# Side-chain swaps in a minibinder against a MarR family regulator

The target was a DNA-binding MarR family transcriptional regulator from Anaeroplasma, possibly a single domain of it.

Target sequence: MEEHFGHKINYISNIIKREIENLKSIQRMEKISGTNSFILVYISDNEEKVYQKDIERKFGITRSTASKVISLMEAKGMIIRKGCDNDLRLKQLVLTDEAKKTVLAVKEDLNKFEKRLTYGLTEEEKELLSSILGKMERNIFEGGKNNAS

The starting design was a 79-residue minibinder: SRERLKDYLWDQFARDFRAFLRRARNGGGDDDDDDDDLFDDDDDFDDDLDDAFDAVAATPDGRSLRRSLLIPAYFPLLL

Structure prediction before any mutation:
Amino acid sequence: MEEHFGHKINYISNIIKREIENLKSIQRMEKISGTNSFILVYISDNEEKVYQKDIERKFGITRSTASKVISLMEAKGMIIRKGCDNDLRLKQLVLTDEAKKTVLAVKEDLNKFEKRLTYGLTEEEKELLSSILGKMERNIFEGGKNNAS
Amino acid sequence: SRERLKDYLWDQFARDFRAFLRRARNGGGDDDDDDDDLFDDDDDFDDDLDDAFDAVAATPDGRSLRRSLLIPAYFPLLL
């Protein structure tokens, strides 16, 4: 019997996205921040200090748009602009305690979802799955260079 | 490594988001622009990302767009 693994992976990916979309913590964050929620996640996830120019460059947003979006997030109590120790013209974007709690709740829900997704898998199965997915990834990139299948 | 995968996920999201912004600037359905438009349209970009998203999401695929475009921005938090 023929197996179509591309279809299986695509189906699982779509189910994963649907489940994540329905997490209560994500619904709550998006009710507060709407489309701008990814900015909160980016600031939280970035180990380095984030400035408005970083948002502009990373996501291709104009300076005017970025300033207005950040001001909107300030008005909603999710972001504050903090003066830099070495340059008062630079203002770091920092999550408020309320935004940090919201992102933390999302992290917790995502971790719970991951545990559901992998329930019943042994450590060996997880390692094998990672290896298999890595091979598929490499096949795709090398196949794009005219490799004979 | 986790750090490479995290960078990859953010780079992938950023590419998709930039494509979305270009689509939103064209009114959600680039059509028969005839041309050779020499004007730079960056100055006409909406100042609210929710408005830009709503313009594109008014198409029949709006709910699918939120899932396909915005949900992946949460994936780095798993790492």
């Amino acid at each position: 019997m023929e197996e179509h693994f591309g279809h299986k992976i695509n189906y699982i990916s779509n189910i994963i996205k649907r489940e994540i979309e329905n997490l209560k913590s994500i619904q709550r964050m998006e009710k507060i921040s709407g489309t701008n929620s990814f900015i909160l996640v980016y600031i939280s996830d970035n180990e380095e200090k984030v400035y408005q120019k970083d948002i502009e460059r990373k996501f291709g947003i104009t300076r005017s748009t970025a300033s207005k979006v950040i001001s909107l997030m300030e008005a909603k109590g999710m972001i504050i602009r903090k003066g830099c120790d070495n340059d008062l013209r630079l203002k770091q974007l920092v999550l408020t305690d309320e935004a940090k709690k919201t992102v933390l709740a999302v992290k917790e829900d995502l971790n719970k979802f991951e545990k559901r997704l992998t329930y019943g898998l042994t450590e060996e199965e997880k390692e094998l799955l990672s290896s298999i997915l890595g091979k598929m990834e490499r096949n795709i990139f090398e196949g794009g260079k005219n490799n004979a299948s | 490594s986790r750090e490479r995968l995290k960078d990859y996920l953010w780079d992938q999201f950023a590419r998709d988001f930039r494509a979305f912004l270009r689509r939103a600037r064209n009114g959600g359905g680039d059509d028969d622009d005839d041309d050779d438009d020499l004007f730079d349209d960056d100055d006409d970009f909406d100042d609210d990302l929710d408005d830009a998203f709503d313009a594109v999401a008014a198409t029949p695929d709006g709910r699918s767009l939120r899932r396909s475009l915005l949900i992946p921005a949460y994936f780095p938090l798993l790492l």

Binder helix 1 laid W10, F13 and F17 against a hydrophobic patch around target F38 and F59. From helix 3, L49 reached target N36, F38 and V69. Helix 4 set I71 and F75 against target I20, Y74 among target I26, M29 and E30, and L77 among target V41, V103, V106, K107 and L110.

All structures and outcomes here were computed, and none was measured in an assay. Each trial was compared with the running best, initially the starting design.

## Trial 1: K6E and L70F

I'd call K6E with L70F a predicted loser for binding. Binder K6 had formed a salt bridge with target D45, where glutamate now placed like charges together. Binder F70 kept target T35 and added F38, but repulsion may have outweighed that packing.

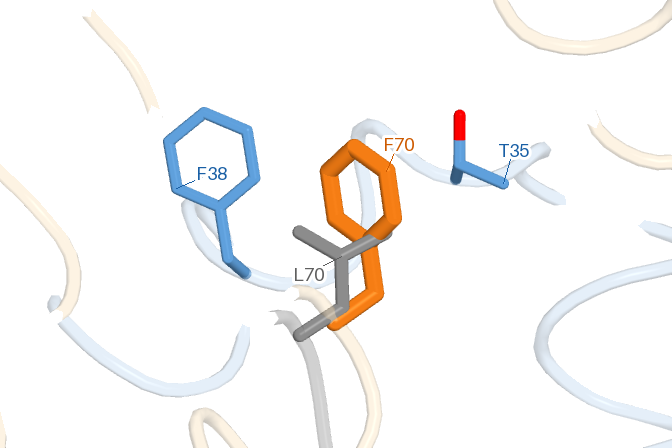
L70F beside target T35 and F38, with the old side chain gray, the new one orange and target residues blue. Each close-up shows one of several predicted models, with close polar atoms joined by dashes; only those that persist from model to model count as bonds in the text.

## Trial 2: F53L, P72N and L79V

Engineered into the running best, F53L, P72N and L79V loosened predicted binding. Binder L53 still packed against target T35, as phenylalanine had, while N72 and V79 made no lasting contact. The pose moved, but the contacts offered no clear explanation.

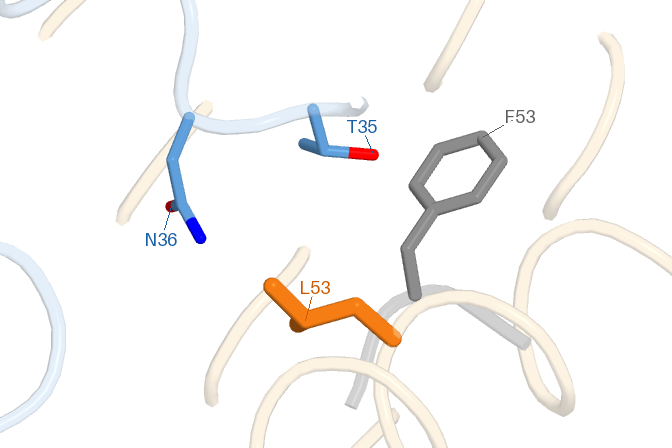
F53L near target T35 and N36, with the old binder laid onto the new pose.

## Trial 3: R67Y and I71M

For the R67Y and I71M variant, predicted affinity fell. Tyrosine still touched target E21 but could not reproduce arginine's salt bridge, and both swapped residues lost target K17. Losing the charge pair plausibly contributed.

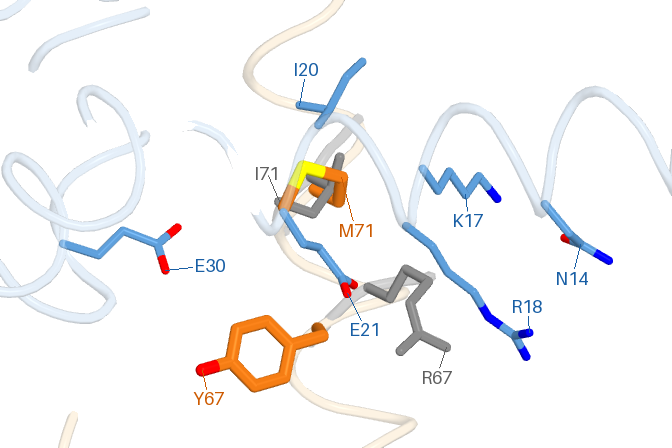
R67Y and I71M among target N14, K17, R18, I20, E21 and E30.

## Trial 4: D50E, A57V and P76V

The modelled grip of the D50E, A57V and P76V variant was about the same as before. Binder position 50 traded hydrogen bonds with target T35 for a salt bridge to target K68. In the shifted pose, binder V57 grazed target G34 and T35, and V76 rested on target D45. Gains and losses may have cancelled, and the swaps were not kept.

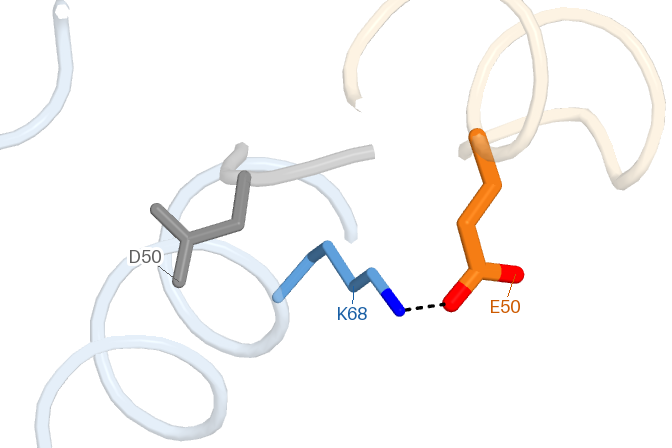
D50E beside target K68, with the old binder laid onto the new pose.

## Trial 5: F17M, L49T and Y74L

For F17M, L49T and Y74L, the computed call was worse. Binder M17 lost target I61, and the small, polar T49 lost all of leucine's packing. Binder L74 lay against target S37, F38 and V41, giving up tyrosine's reach to I26 and M29 and its hydrogen bond to E30. Any of these losses could have mattered.

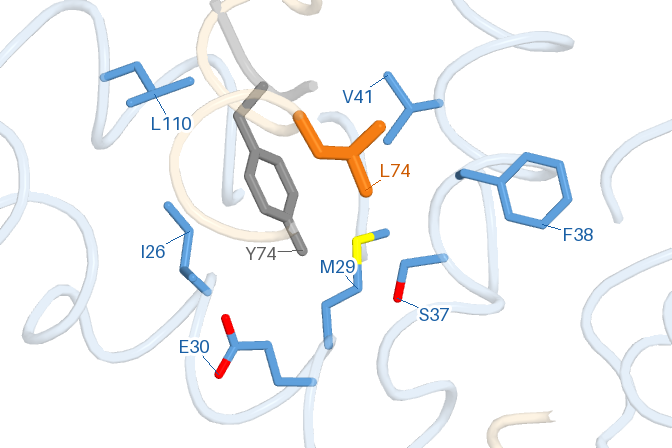
Y74L among target I26, M29, E30, S37, F38, V41 and L110.

## Trial 6: R18E and L77K

I'd call R18E with L77K a heavy loser for predicted binding. The variant could not be placed reliably, so its contacts were unknown. Binder R18 had donated hydrogen bonds to the backbone of target R57 and K58, which glutamate's side chain cannot do. Lysine at 77 brought charge to a largely hydrophobic site, a likely further penalty.

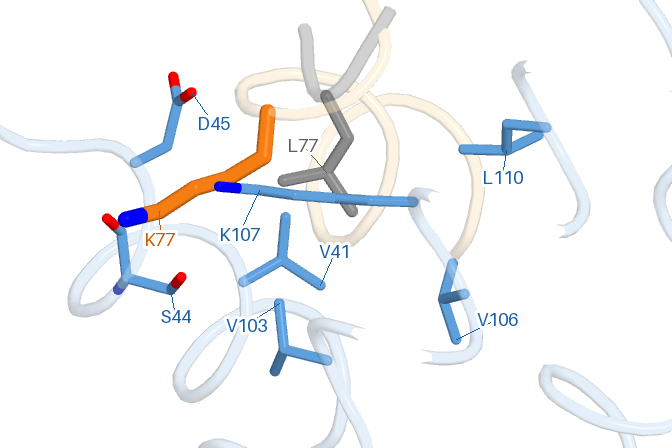
L77K laid onto the earlier pose, among target V41, S44, D45, V103, V106, K107 and L110.

## Trial 7: K6R and F75S

Introducing K6R and F75S greatly loosened modelled binding. Arginine preserved the salt bridge to target D45, though not lysine's packing. Serine lost the ring's contact with target I20, and the pose shifted. The missing hydrophobic bulk seemed the likelier cause, although neither swap was tested alone.

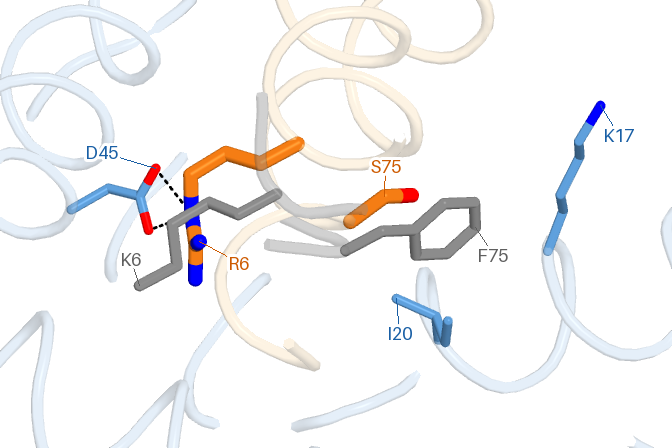
K6R and F75S with target K17, I20 and D45.

## Trial 8: L49E, F75R and P76V

With L49E, F75R and P76V, expected affinity fell. Binder E49 lost leucine's contacts with target N36, F38 and V69, and R75 only skimmed the surface around target I20. Binder V76 met target D45, as in the neutral trial 4, so suspicion fell on the charges replacing hydrophobic side chains.

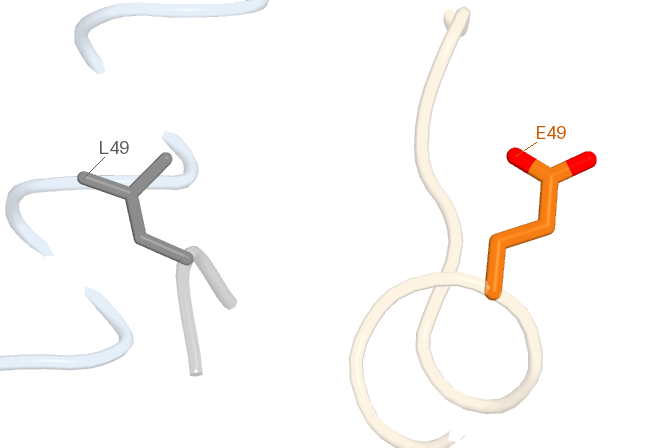
L49E, with the old binder laid onto the new pose and no target residue close enough to draw.

## Trial 9: D42N and L77R

The D42N and L77R variant's predicted grip was far looser than before. Binder position 42 had no lasting contact in either form. Arginine at 77 abandoned target V41, V103 and V106 and merely brushed K107, L110 and N111. Together with trial 6, this suggested that the pocket rejected positive charge.

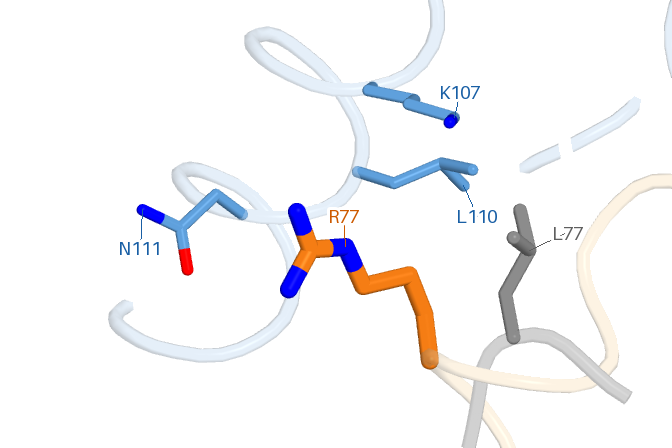
L77R near target K107, L110 and N111, with the old binder laid onto the new pose.

## Trial 10: R18T, D46N and F75V

The prediction for R18T, D46N and F75V was much worse. Binder T18 hydrogen-bonded to the backbone of target F59 instead of R57 and K58, and N46 grazed target T65. Valine at 75 lost target I20, apparently too short to reach it. Nearby, binder L70 lost target T35 and Y74 lost target V106.

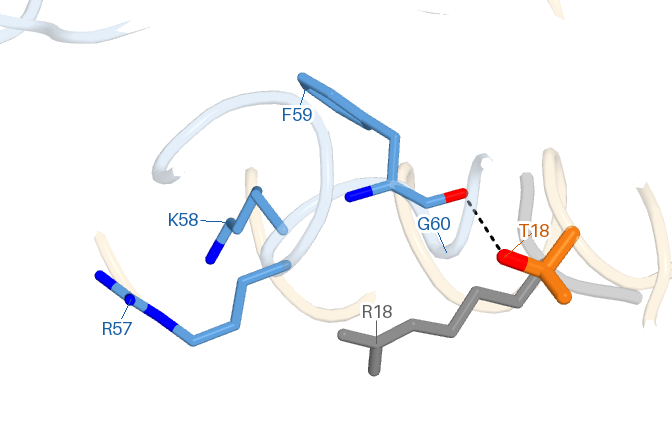
R18T beside target R57, K58, F59 and G60.

## Trial 11: F13W and Y74W

I'd call F13W with Y74W a loser for predicted binding, by a wide margin. Binder W13 kept target F38 and F59. Binder W74 gained target I20 and L110 but lost V41 and the hydrogen bond to E30. The pose moved, perhaps because the larger rings fitted poorly.

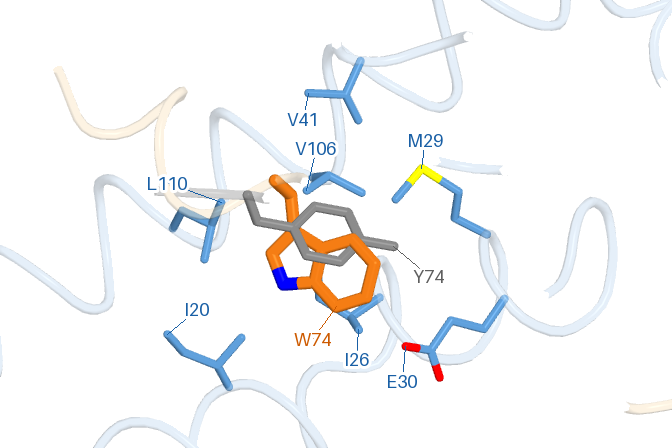
Y74W among target I20, I26, M29, E30, V41, V106 and L110.

## Trial 12: F13I, F17R and F75M

Built into the running best, F13I, F17R and F75M weakened computed binding. Binder I13 only grazed target F38 and F59. Binder R17 kept target F38 but exchanged F59 and I61 for hydrogen bonds to T35 and N36, while M75 retained target I20. The polar contacts apparently did not repay the lost aromatic packing.

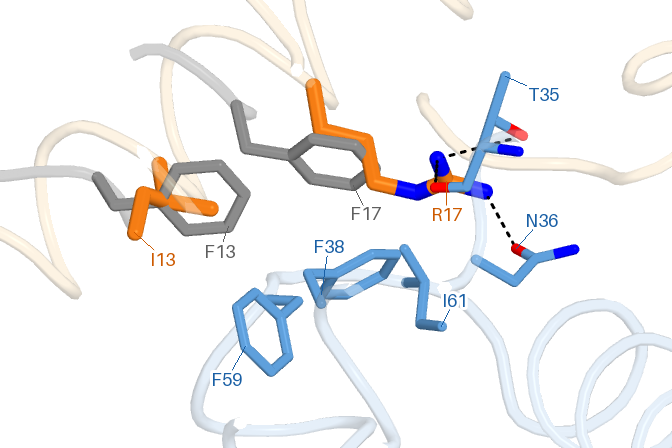
F13I and F17R near target T35, N36, F38, F59 and I61.

## Trial 13: R25K, P76A and L78H

For R25K, P76A and L78H, modelled affinity dropped. Binder K25 stayed clear of the target, and A76, like proline, brushed target D45. Binder H78 kept target L110, added E114 and hydrogen-bonded to N111 in a shifted pose. These added contacts left the decline unexplained.

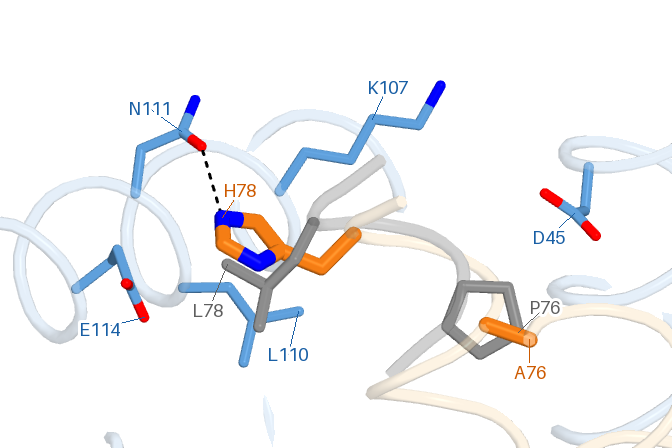
P76A and L78H with target D45, K107, L110, N111 and E114.

## Trial 14: W10M, F13V and F75L

The expected grip of the W10M, F13V and F75L variant was much looser. Binder M10 touched target K58 and F59 but lost V41, Y42 and the hydrogen bond to D45. Binder V13 kept target F38 and F59, whereas L75 scarcely reached target I20. Removing these rings together probably left the hydrophobic surfaces underfilled.

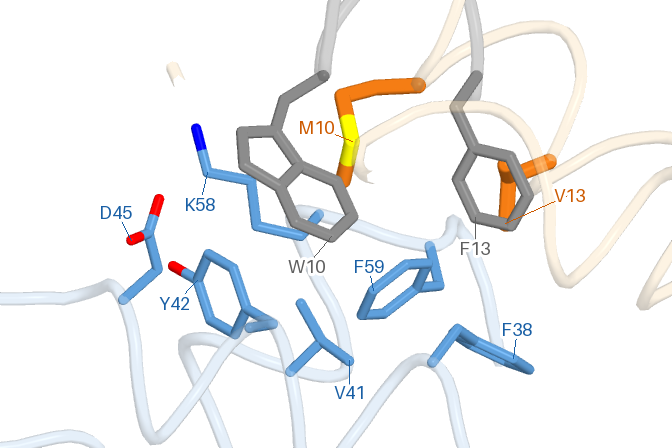
W10M and F13V among target F38, V41, Y42, D45, K58 and F59.

## Trial 15: P72N, P76A and L77F

For P72N, P76A and L77F, the computed call was better, and this variant became the running best. As the pose shifted, binder F77 retained target V41, V103, V106 and K107, added S44 and D45, and made a backbone hydrogen bond to K107. Binder N72 and A76 made little or no contact.

A larger hydrophobic side chain plausibly filled the pocket better. However, removing the prolines may also have let helix 4 settle differently. Each proline swap had appeared in a losing variant, but never together, so L77F could not take sole credit.

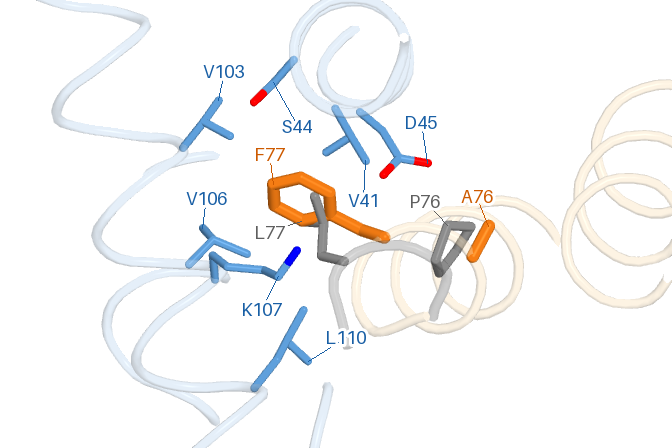
L77F and P76A among target V41, S44, D45, V103, V106, K107 and L110.

## Trial 16: L21I and D50E

I'd call L21I with D50E a predicted winner for binding, and both were added to the running best. Binder I21 kept target T65 and gained I61, perhaps because its branched shape suited the patch's edge. Binder E50 retained the packing on target L72 and salt bridge to K76 that aspartate made in this pose. These partners differed from those in trial 4, showing how a swap's contacts depend on its background.

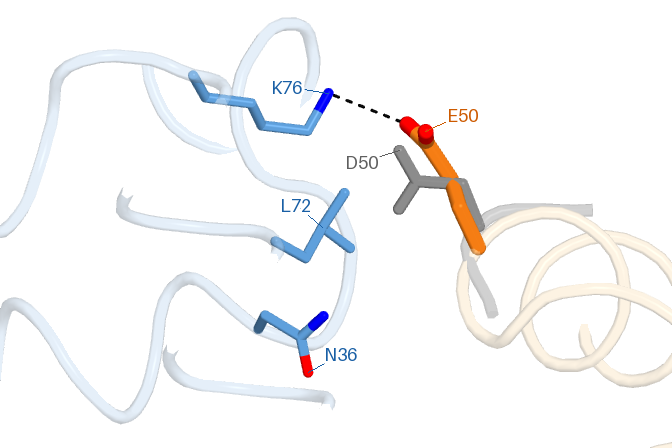
D50E near target N36, L72 and K76.

## The final design

The overall best carried L21I, D50E, P72N, P76A and L77F. It had a confidently modelled interface and was predicted to bind far better than the start.

Final sequence: SRERLKDYLWDQFARDFRAFIRRARNGGGDDDDDDDDLFDDDDDFDDDLEDAFDAVAATPDGRSLRRSLLINAYFAFLL

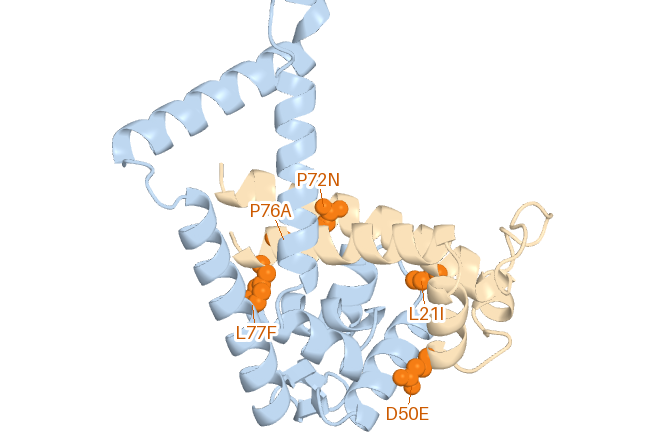
The final complex, with the target pale blue, the binder pale orange and side chains differing from the start as orange spheres.

## What this target wants

The predictions favored hydrophobic packing from binder helices 1 and 4, though grouped swaps left individual contributions uncertain. On helix 1, they favored aromatic W10, F13 and F17 over the patch around target F38 and F59, with I21 reaching target I61 and T65. On helix 4, they favored phenylalanine at 77 in the pocket around target V41, V103 and V106, and at 75 against target I20. Tyrosine suited position 74, where it combined packing with a hydrogen bond to target E30.

Around this core, the favored design kept hydrophobic L49 against target V69, and R18 hydrogen-bonded to the target backbone. It paired binder K6, R66 and R67 with target D45, E30 and E21, respectively, and binder D7 and E50 with target K58 and K76.

The predictions argued against charge at binder positions 49 and 77, an acid facing target D45, and smaller replacements for the aromatic rings. Bulk alone was not favored either, since the variant with tryptophans at 13 and 74 fared far worse.